# Designing a minibinder against a winged helix-turn-helix regulator

The site offered by this Acidobacteriota winged helix-turn-helix transcriptional regulator is a mostly helical surface where oily side chains lie among charged and polar ones. A binder has to cover the oily parts without stranding a charge or crowding a neighbor. Here a 65-residue minibinder faces it with its first and third helices.

Target sequence: MRQHRLDELFKAVSDPTRLRLLNLLRLGSICVCELHAVLRISQPTASRHLAALRHAGLVEDCRSGNRIIYSLVASGTPQIEGLFELLDKCCPQDEVMREDLVRLKEAVRNGTCRLDPYPPGREYPDLENASLAEGTL

Starting binder: SRREEVEREIQEALLRLIDAAEKATGVEKLSSIKKELKKVKKVRVEEGIKMVIKVLEEILKELQQ

Folding the sequences together gives this model.
């Protein structure tokens, strides 16, 4: 049975900070140096959470020079895809996560954050068309 | 209403996640969580993500027994 892997999945996502990281990565690939700044947590803290998400099979990383770029896995198991769908519905309703997105949109607009629509095959919202004051709802 | 529609969509996504988890393990323990969610609308948008995390923790607890 694969129950211990499922335990690892639900353990990884039963944490507010890890869900905030996943919410940002729903929008595309982002360097850890920018993820921690948007969430206003230390880079070591962000790196530890991202490692837990990678171990659980939710995210993957890629080195680009001296930067480590994180993204959601391109194709997950049905329970992982179900989790991403759940986050698509619930994260826009959360005040803290809306504030995270406002900071991300501002960082992308002013060039301090690089956000790429990766992995391919997922839907990525258009950050430039949304009102910064209203969020996504 | 729009709020009620969003709450329904979140609850349906949560039920689909539980269905996928049950299929992956064959674990019958999650069926009681699934039944409870169907009987009672637990999703309130004003509680934000806290309610979702609580359900995820209940699923984890059932998987660990």
């Amino acid at each position: 049975m694969r129950q211990h892997r499922l335990d690892e999945l639900f353990k990884a996502v039963s944490d507010p900070t890890r869900l905030r990281l996943l919410n940002l990565l729903r929008l595309g690939s982002i360097c850890v140096c920018e993820l921690h700044a948007v969430l206003r947590i230390s880079q070591p803290t962000a790196s530890r959470h991202l490692a837990a998400l990678r171990h659980a099979g939710l995210v993957e990383d890629c080195r680009s020079g001296n930067r480590i770029i994180y993204s959601l896995v391109a194709s997950g198991t049905p329970q992982i895809e179900g989790l991403f769908e759940l986050l698509d519905k619930c994260c826009p309703q959360d005040e803290v996560m809306r504030e995270d997105l406002v900071r991300l949109k501002e960082a992308v607009r002013n060039g301090t954050c690089r956000l790429d629509p990766y992995p391919p095959g997922r839907e990525y919202p258009d950050l430039e068309n949304a009102s910064l004051a209203e969020g996504t709802l | 209403s729009r709020r009620e529609e969003v709450e329904r969509e979140i609850q349906e996504a949560l039920l689909r996640l539980i269905d996928a988890a049950e299929k992956a393990t064959g674990v019958e323990k999650l069926s009681s969580i699934k039944k409870e969610l169907k009987k009672v609308k637990k999703v309130r948008v004003e509680e934000g993500i806290k309610m979702v995390i609580k359900v995820l923790e209940e699923i984890l607890k059932e998987l660990q027994q």

All structures here are modelled, and every effect on binding is predicted from those models rather than measured. Each candidate is made from the best design so far and compared with it. Mutations are always in the binder.

## The hydrophobic middle and its flanks

Q: Leu17, in the first helix, rests against the target's Phe10, Gln79, Gly82 and Leu83. What does Leu17→Phe do?

A: Predicted binding is about the same, and the mutation is not kept. The ring trades the target's Gln79 for Leu86, while small contacts elsewhere come and go. The site seems to accommodate either hydrophobic side chain.

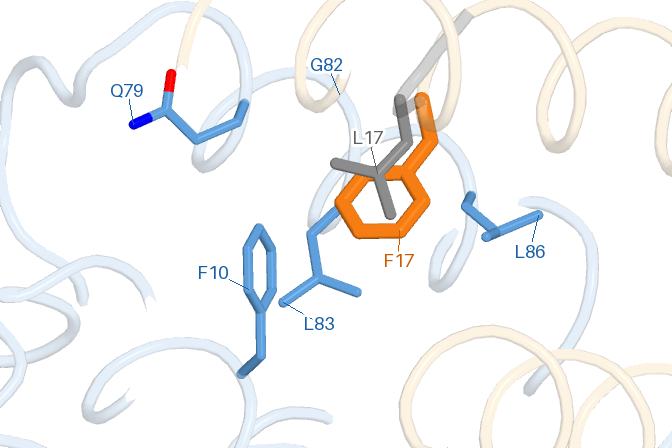
Leu17→Phe near the target's Phe10, Gln79, Gly82, Leu83 and Leu86, with the old side chain gray, the new one orange and target residues blue. Here and below, any dashes link polar atoms that lie close in one sampled model; the text follows the consensus of the predictions, so the two can differ.

Q: Leu14 touches the target's Leu86. Leu63, in the third helix, lies against the target's Leu6 and Phe10 and makes a backbone hydrogen bond to Gln3. How do Leu14→Trp and Leu63→Lys fare together?

A: Predicted binding is weaker. Trp14 still reaches Leu86, but Lys63 has no lasting contact, and the binder shifts, pulling its Ile49 off the target's Cys90, Asp94 and Met97. Either the bulky ring or the charge on an oily patch could be responsible.

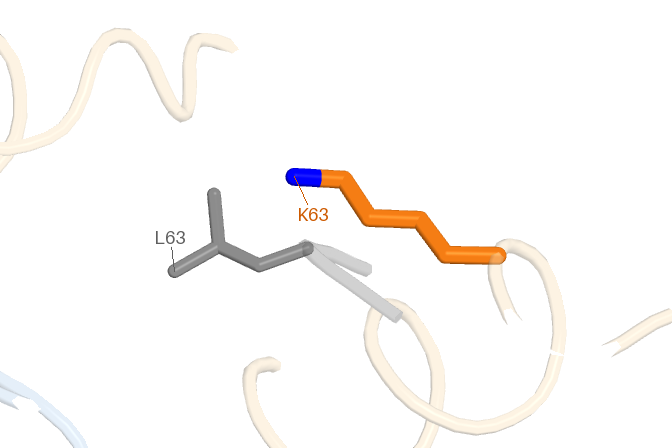
Leu63→Lys, with the old binder laid onto the new pose and no target residue near enough to draw.

Q: In the third helix, Ile53 meets the target's Ser14, Pro16 and Leu19, and Leu56 meets Phe10 and Val13. What follows from Ile53→Gln with Leu56→Tyr?

A: The predicted effect is strongly negative, and no reliable binding arrangement emerges. Both mutations bring polar groups to a largely nonpolar surface, where they may lack hydrogen-bond partners, but their effects cannot be separated.

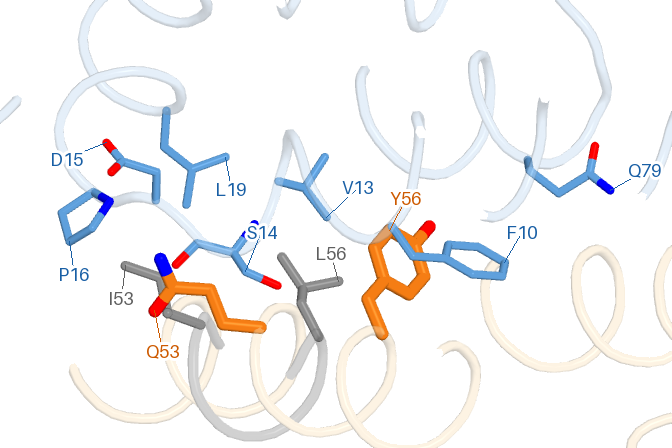
Leu56→Tyr and Ile53→Gln, with target residues including Phe10, Val13, Ser14, Pro16 and Leu19.

Q: The binder's Leu14 has a single partner, the target's Leu86. What happens with Leu14→Val alone?

A: This candidate scores far below the best design so far and cannot be placed on the target with confidence. One contact hardly explains so much. Valine is shorter and less suited to helices, so it may also unsettle the binder's own packing.

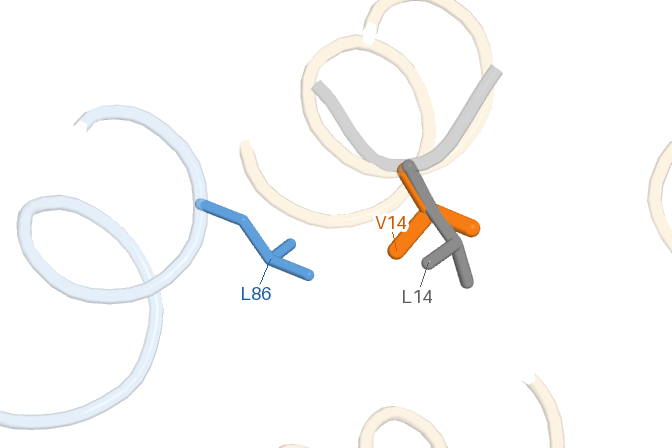
Leu14→Val beside the target's Leu86.

Q: Leu56 sits against the target's Phe10 and Val13. What is the effect of Leu56→Phe?

A: Predicted binding is stronger, and this becomes the best design so far. Phe56 keeps both partners and adds the target's Leu83 and Leu86, although the binder's Val52 loses Cys90 and its Leu60 loses Phe10. The larger ring probably fills hydrophobic space that leucine leaves open.

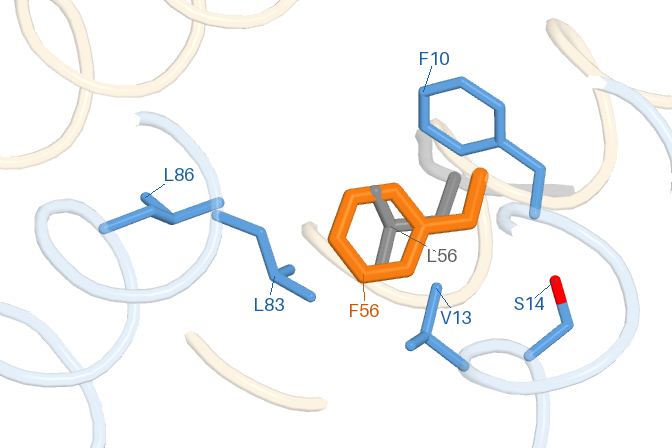
Leu56→Phe among the target's Phe10, Val13, Ser14, Leu83 and Leu86.

Q: Ala24, in the first helix, only grazes the target's Arg2 and Gln79, while Ile59, in the third, leans on Phe10. What do Ala24→Pro and Ile59→Lys do?

A: The pair is predicted to be very harmful, leaving no dependable model of the complex. Proline can disrupt a helix, and lysine puts a charge where a nonpolar side chain met an aromatic ring. Either could suffice.

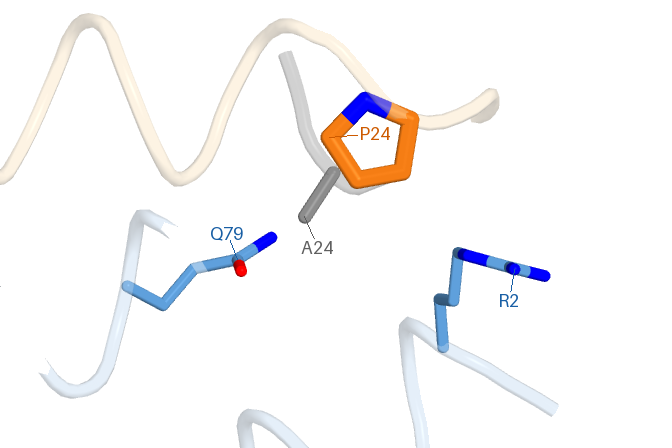
Ala24→Pro near the target's Arg2 and Gln79.

Q: Val6, early in the first helix, touches the target's Gln93. Phe56 spans the target's Phe10, Val13, Leu83 and Leu86. How does Val6→Tyr with Phe56→Leu compare?

A: It scores below the best design so far, so Phe56 stays. Tyr6 adds the target's Leu137. Leu56 makes a backbone hydrogen bond to Ser14 but no longer reaches Leu83 or Leu86. Given the earlier single mutation at 56, losing the ring is the likely cause.

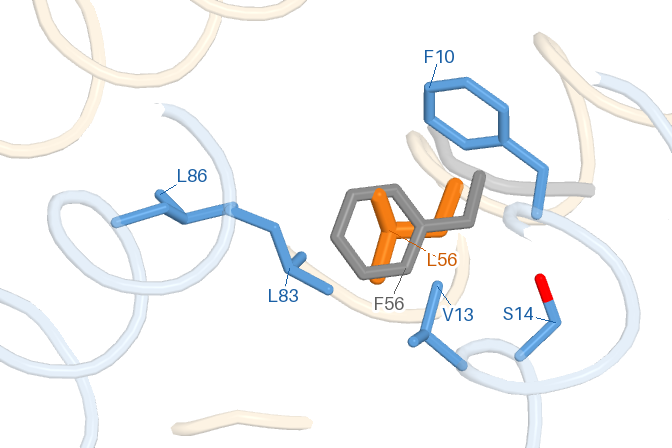
Phe56→Leu with the target's Phe10, Val13, Ser14, Leu83 and Leu86.

## The loop and the rim

Q: Val45, in a binder loop, lies against the target's Gln93. What does Val45→Gln change?

A: Predicted binding hardly moves, and valine stays. Gln45 touches the same residue, which suggests that this spot tolerates a polar side chain.

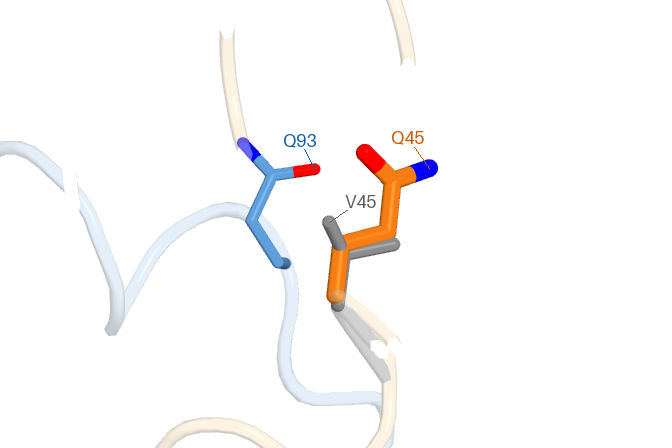
Val45→Gln beside the target's Gln93.

Q: What about Val45→Ile, at that same contact with the target's Gln93?

A: This candidate scores level with the best design so far and is not adopted. Ile45 still meets Gln93, while the binder's Leu63 loses its hydrogen bond to Gln3. The extra carbon apparently finds little to cover.

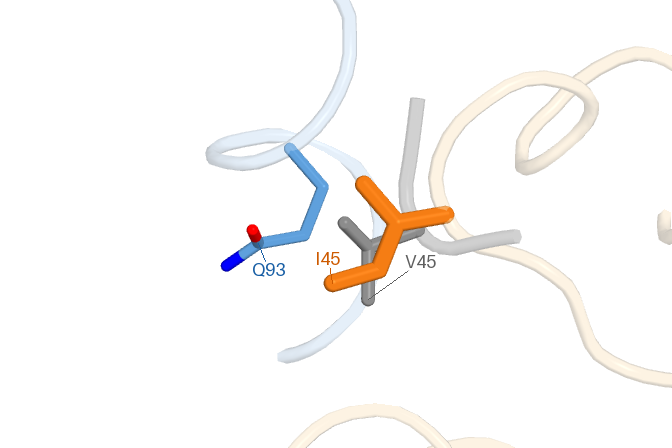
Val45→Ile beside the target's Gln93.

Q: Gln64, near the binder's C-terminus, just brushes the target's Asp7. What happens when Gln64→Arg joins Val45→Ile at the loop beside the target's Gln93?

A: The predicted effect is neutral, and neither is kept. Ile45 now touches the target's Leu137 instead. Arg64 forms a salt bridge with Asp7 but also approaches the target's positive Lys11, so attraction and repulsion may cancel.

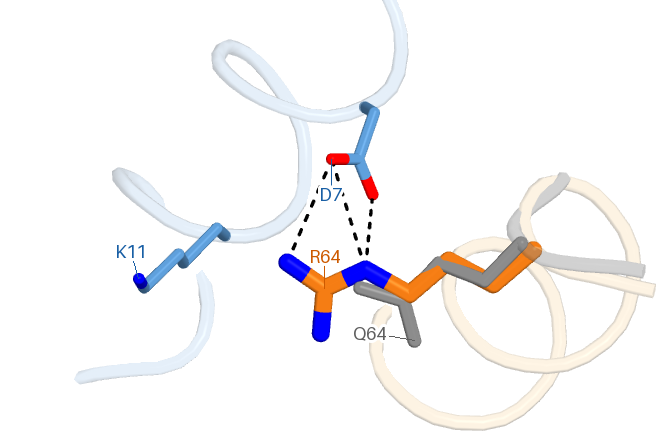
Gln64→Arg near the target's Asp7 and Lys11.

Q: Glu62, in the third helix, makes no consistent contact with the target. What does Glu62→Val do?

A: It is predicted to be harmless but no help, so glutamate remains. Valine does not engage the target either, which presumably leaves its hydrophobic surface with nothing to offer.

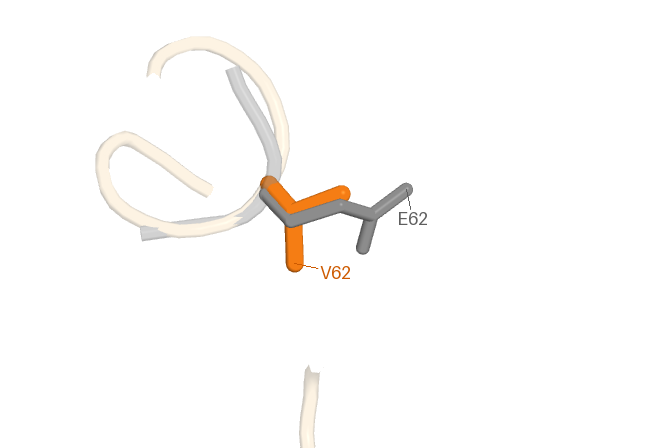
Glu62→Val, with no target residue close enough to show.

Q: Glu9, in the first helix, lightly touches the target's Lys89, and Lys29, in a loop, lightly touches Gln3. What comes of Glu9→Lys with Lys29→Ser?

A: Predicted binding is weaker. Lys9 stays at the fringe of Lys89, and Ser29 loses touch with the target. Replacing an opposite charge with a like one is a plausible cause, though it is not tested alone.

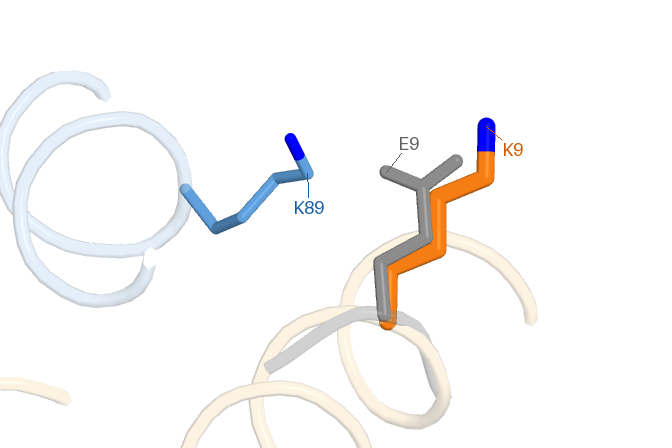
Glu9→Lys near the target's Lys89.

## Along the two helical faces

Q: Ile53 covers the target's Ser14, Pro16 and Leu19, and Ile59 contacts Phe10. How do Ile53→Phe and Ile59→Arg fare?

A: The candidate scores far below the best design so far, with no trustworthy placement on the target. A ring may be too large at 53, or a charge unwelcome at 59. The pairing leaves this open.

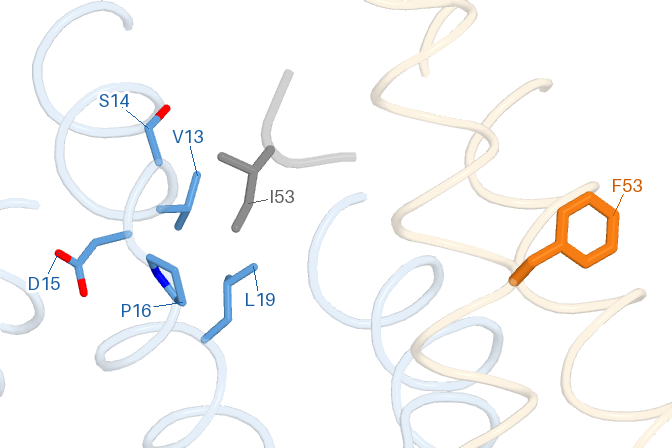
Ile53→Phe, laid onto the earlier design's pose, near the target's Val13, Ser14, Asp15, Pro16 and Leu19.

Q: Leu63 contacts the target's Leu6, Asp7 and Phe10, with a backbone hydrogen bond to Gln3, and Gln64 skims Asp7. What is the effect of Leu63→Glu with Gln64→Glu?

A: Predicted binding is much weaker, and the models give no convincing complex. The mutations remove a hydrophobic side chain and put negative charges near the target's Asp7, and both changes probably count against the candidate.

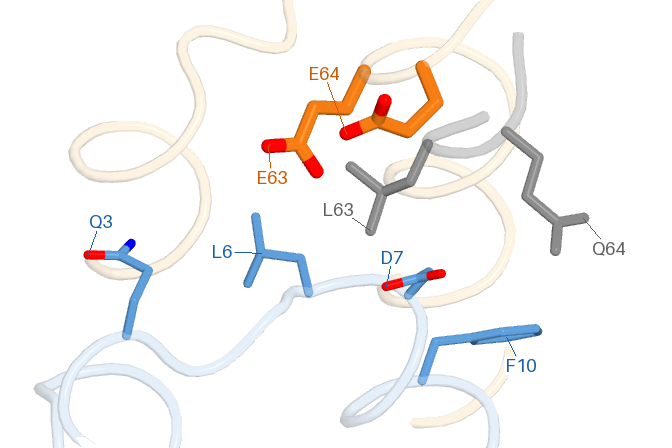
Leu63→Glu and Gln64→Glu with the target's Gln3, Leu6, Asp7 and Phe10.

Q: Ala13, in the first helix, sits on the target's Leu86, and Ile59 on Phe10. What do Ala13→Gly and Ile59→Leu do?

A: The predicted effect is sharply negative. Leu59 keeps its contact, but Gly13 scarcely reaches Leu86. The binder's Leu17 loses Gly82 and Leu83, and its Arg16 loses a salt bridge to Glu85, although its Glu9 gains one to Lys89. Glycine may loosen the first helix, but a cost from Leu59 cannot be excluded.

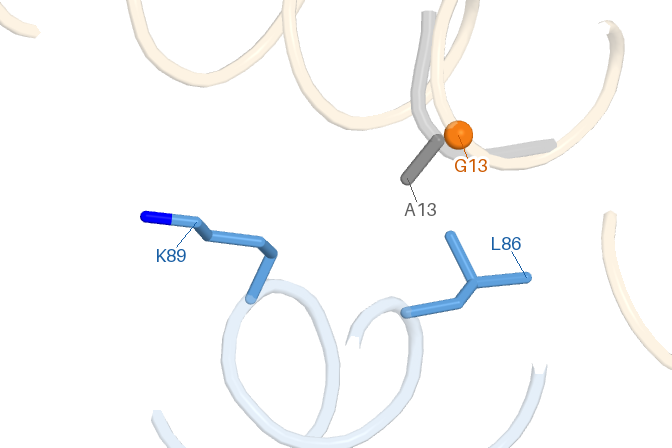
Ala13→Gly near the target's Leu86 and Lys89.

Q: In the third helix, Val52 rests on the target's Leu86, and Glu57 makes slight contact with Ser14. What follows from Val52→Ala with Glu57→Ser?

A: The pair is predicted to be helpful, and both are kept. The new side chains only graze those same partners. Elsewhere, Phe56 gains the target's Leu19 and Glu9 forms a salt bridge with Lys89, while Ile49 loses Cys91 and Leu63 loses Phe10 and its hydrogen bond. Smaller side chains may let the helix settle differently, but the contacts give no clear explanation, and neither mutation can be credited alone.

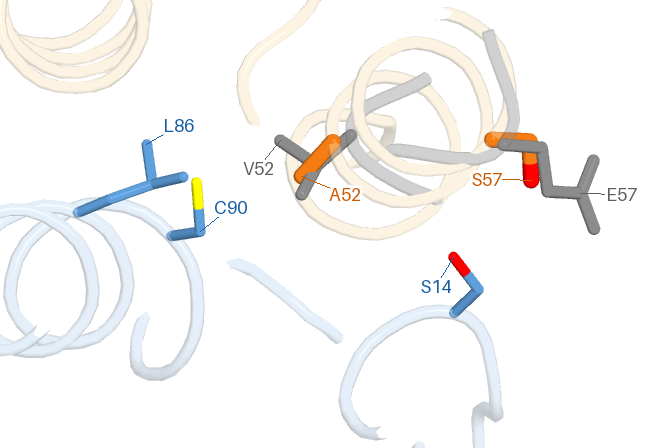
Val52→Ala and Glu57→Ser with the target's Ser14, Leu86 and Cys90.

## What this target wants

The best design overall carries Leu56→Phe, Val52→Ala and Glu57→Ser. It scores above the starting binder, and its interface is predicted with confidence.

Final binder: SRREEVEREIQEALLRLIDAAEKATGVEKLSSIKKELKKVKKVRVEEGIKMAIKVFSEILKELQQ

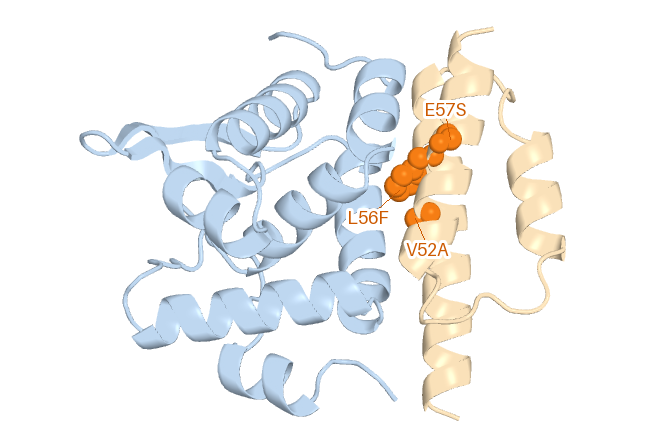
The whole final complex, with the target pale blue, the binder pale orange and the side chains that differ from the start as orange spheres.

The predictions favor a hydrophobic face over the target's Phe10, Val13, Leu19, Leu83 and Leu86. The clearest single gain is phenylalanine at binder position 56, which reaches all of these in the final model. Position 14 favors leucine over valine, and position 17 accepts leucine or phenylalanine. The binder's Ile10 and Ile49 cover the area around the target's Cys90, though neither is varied.

Evidence from paired mutations supports keeping the binder's Ala13, Ile53, Ile59 and Leu63, and using small residues at 52 and 57 together. At the rim, the predictions lean toward an acidic residue at 9, facing the target's Lys89, while 45 and 62 tolerate the substitutions tried.

The changes to avoid, each seen only in combination, are charges at 59 or 63, glutamine or phenylalanine at 53, glycine or proline in the first helix, and like charges facing the target's Asp7 or Lys89.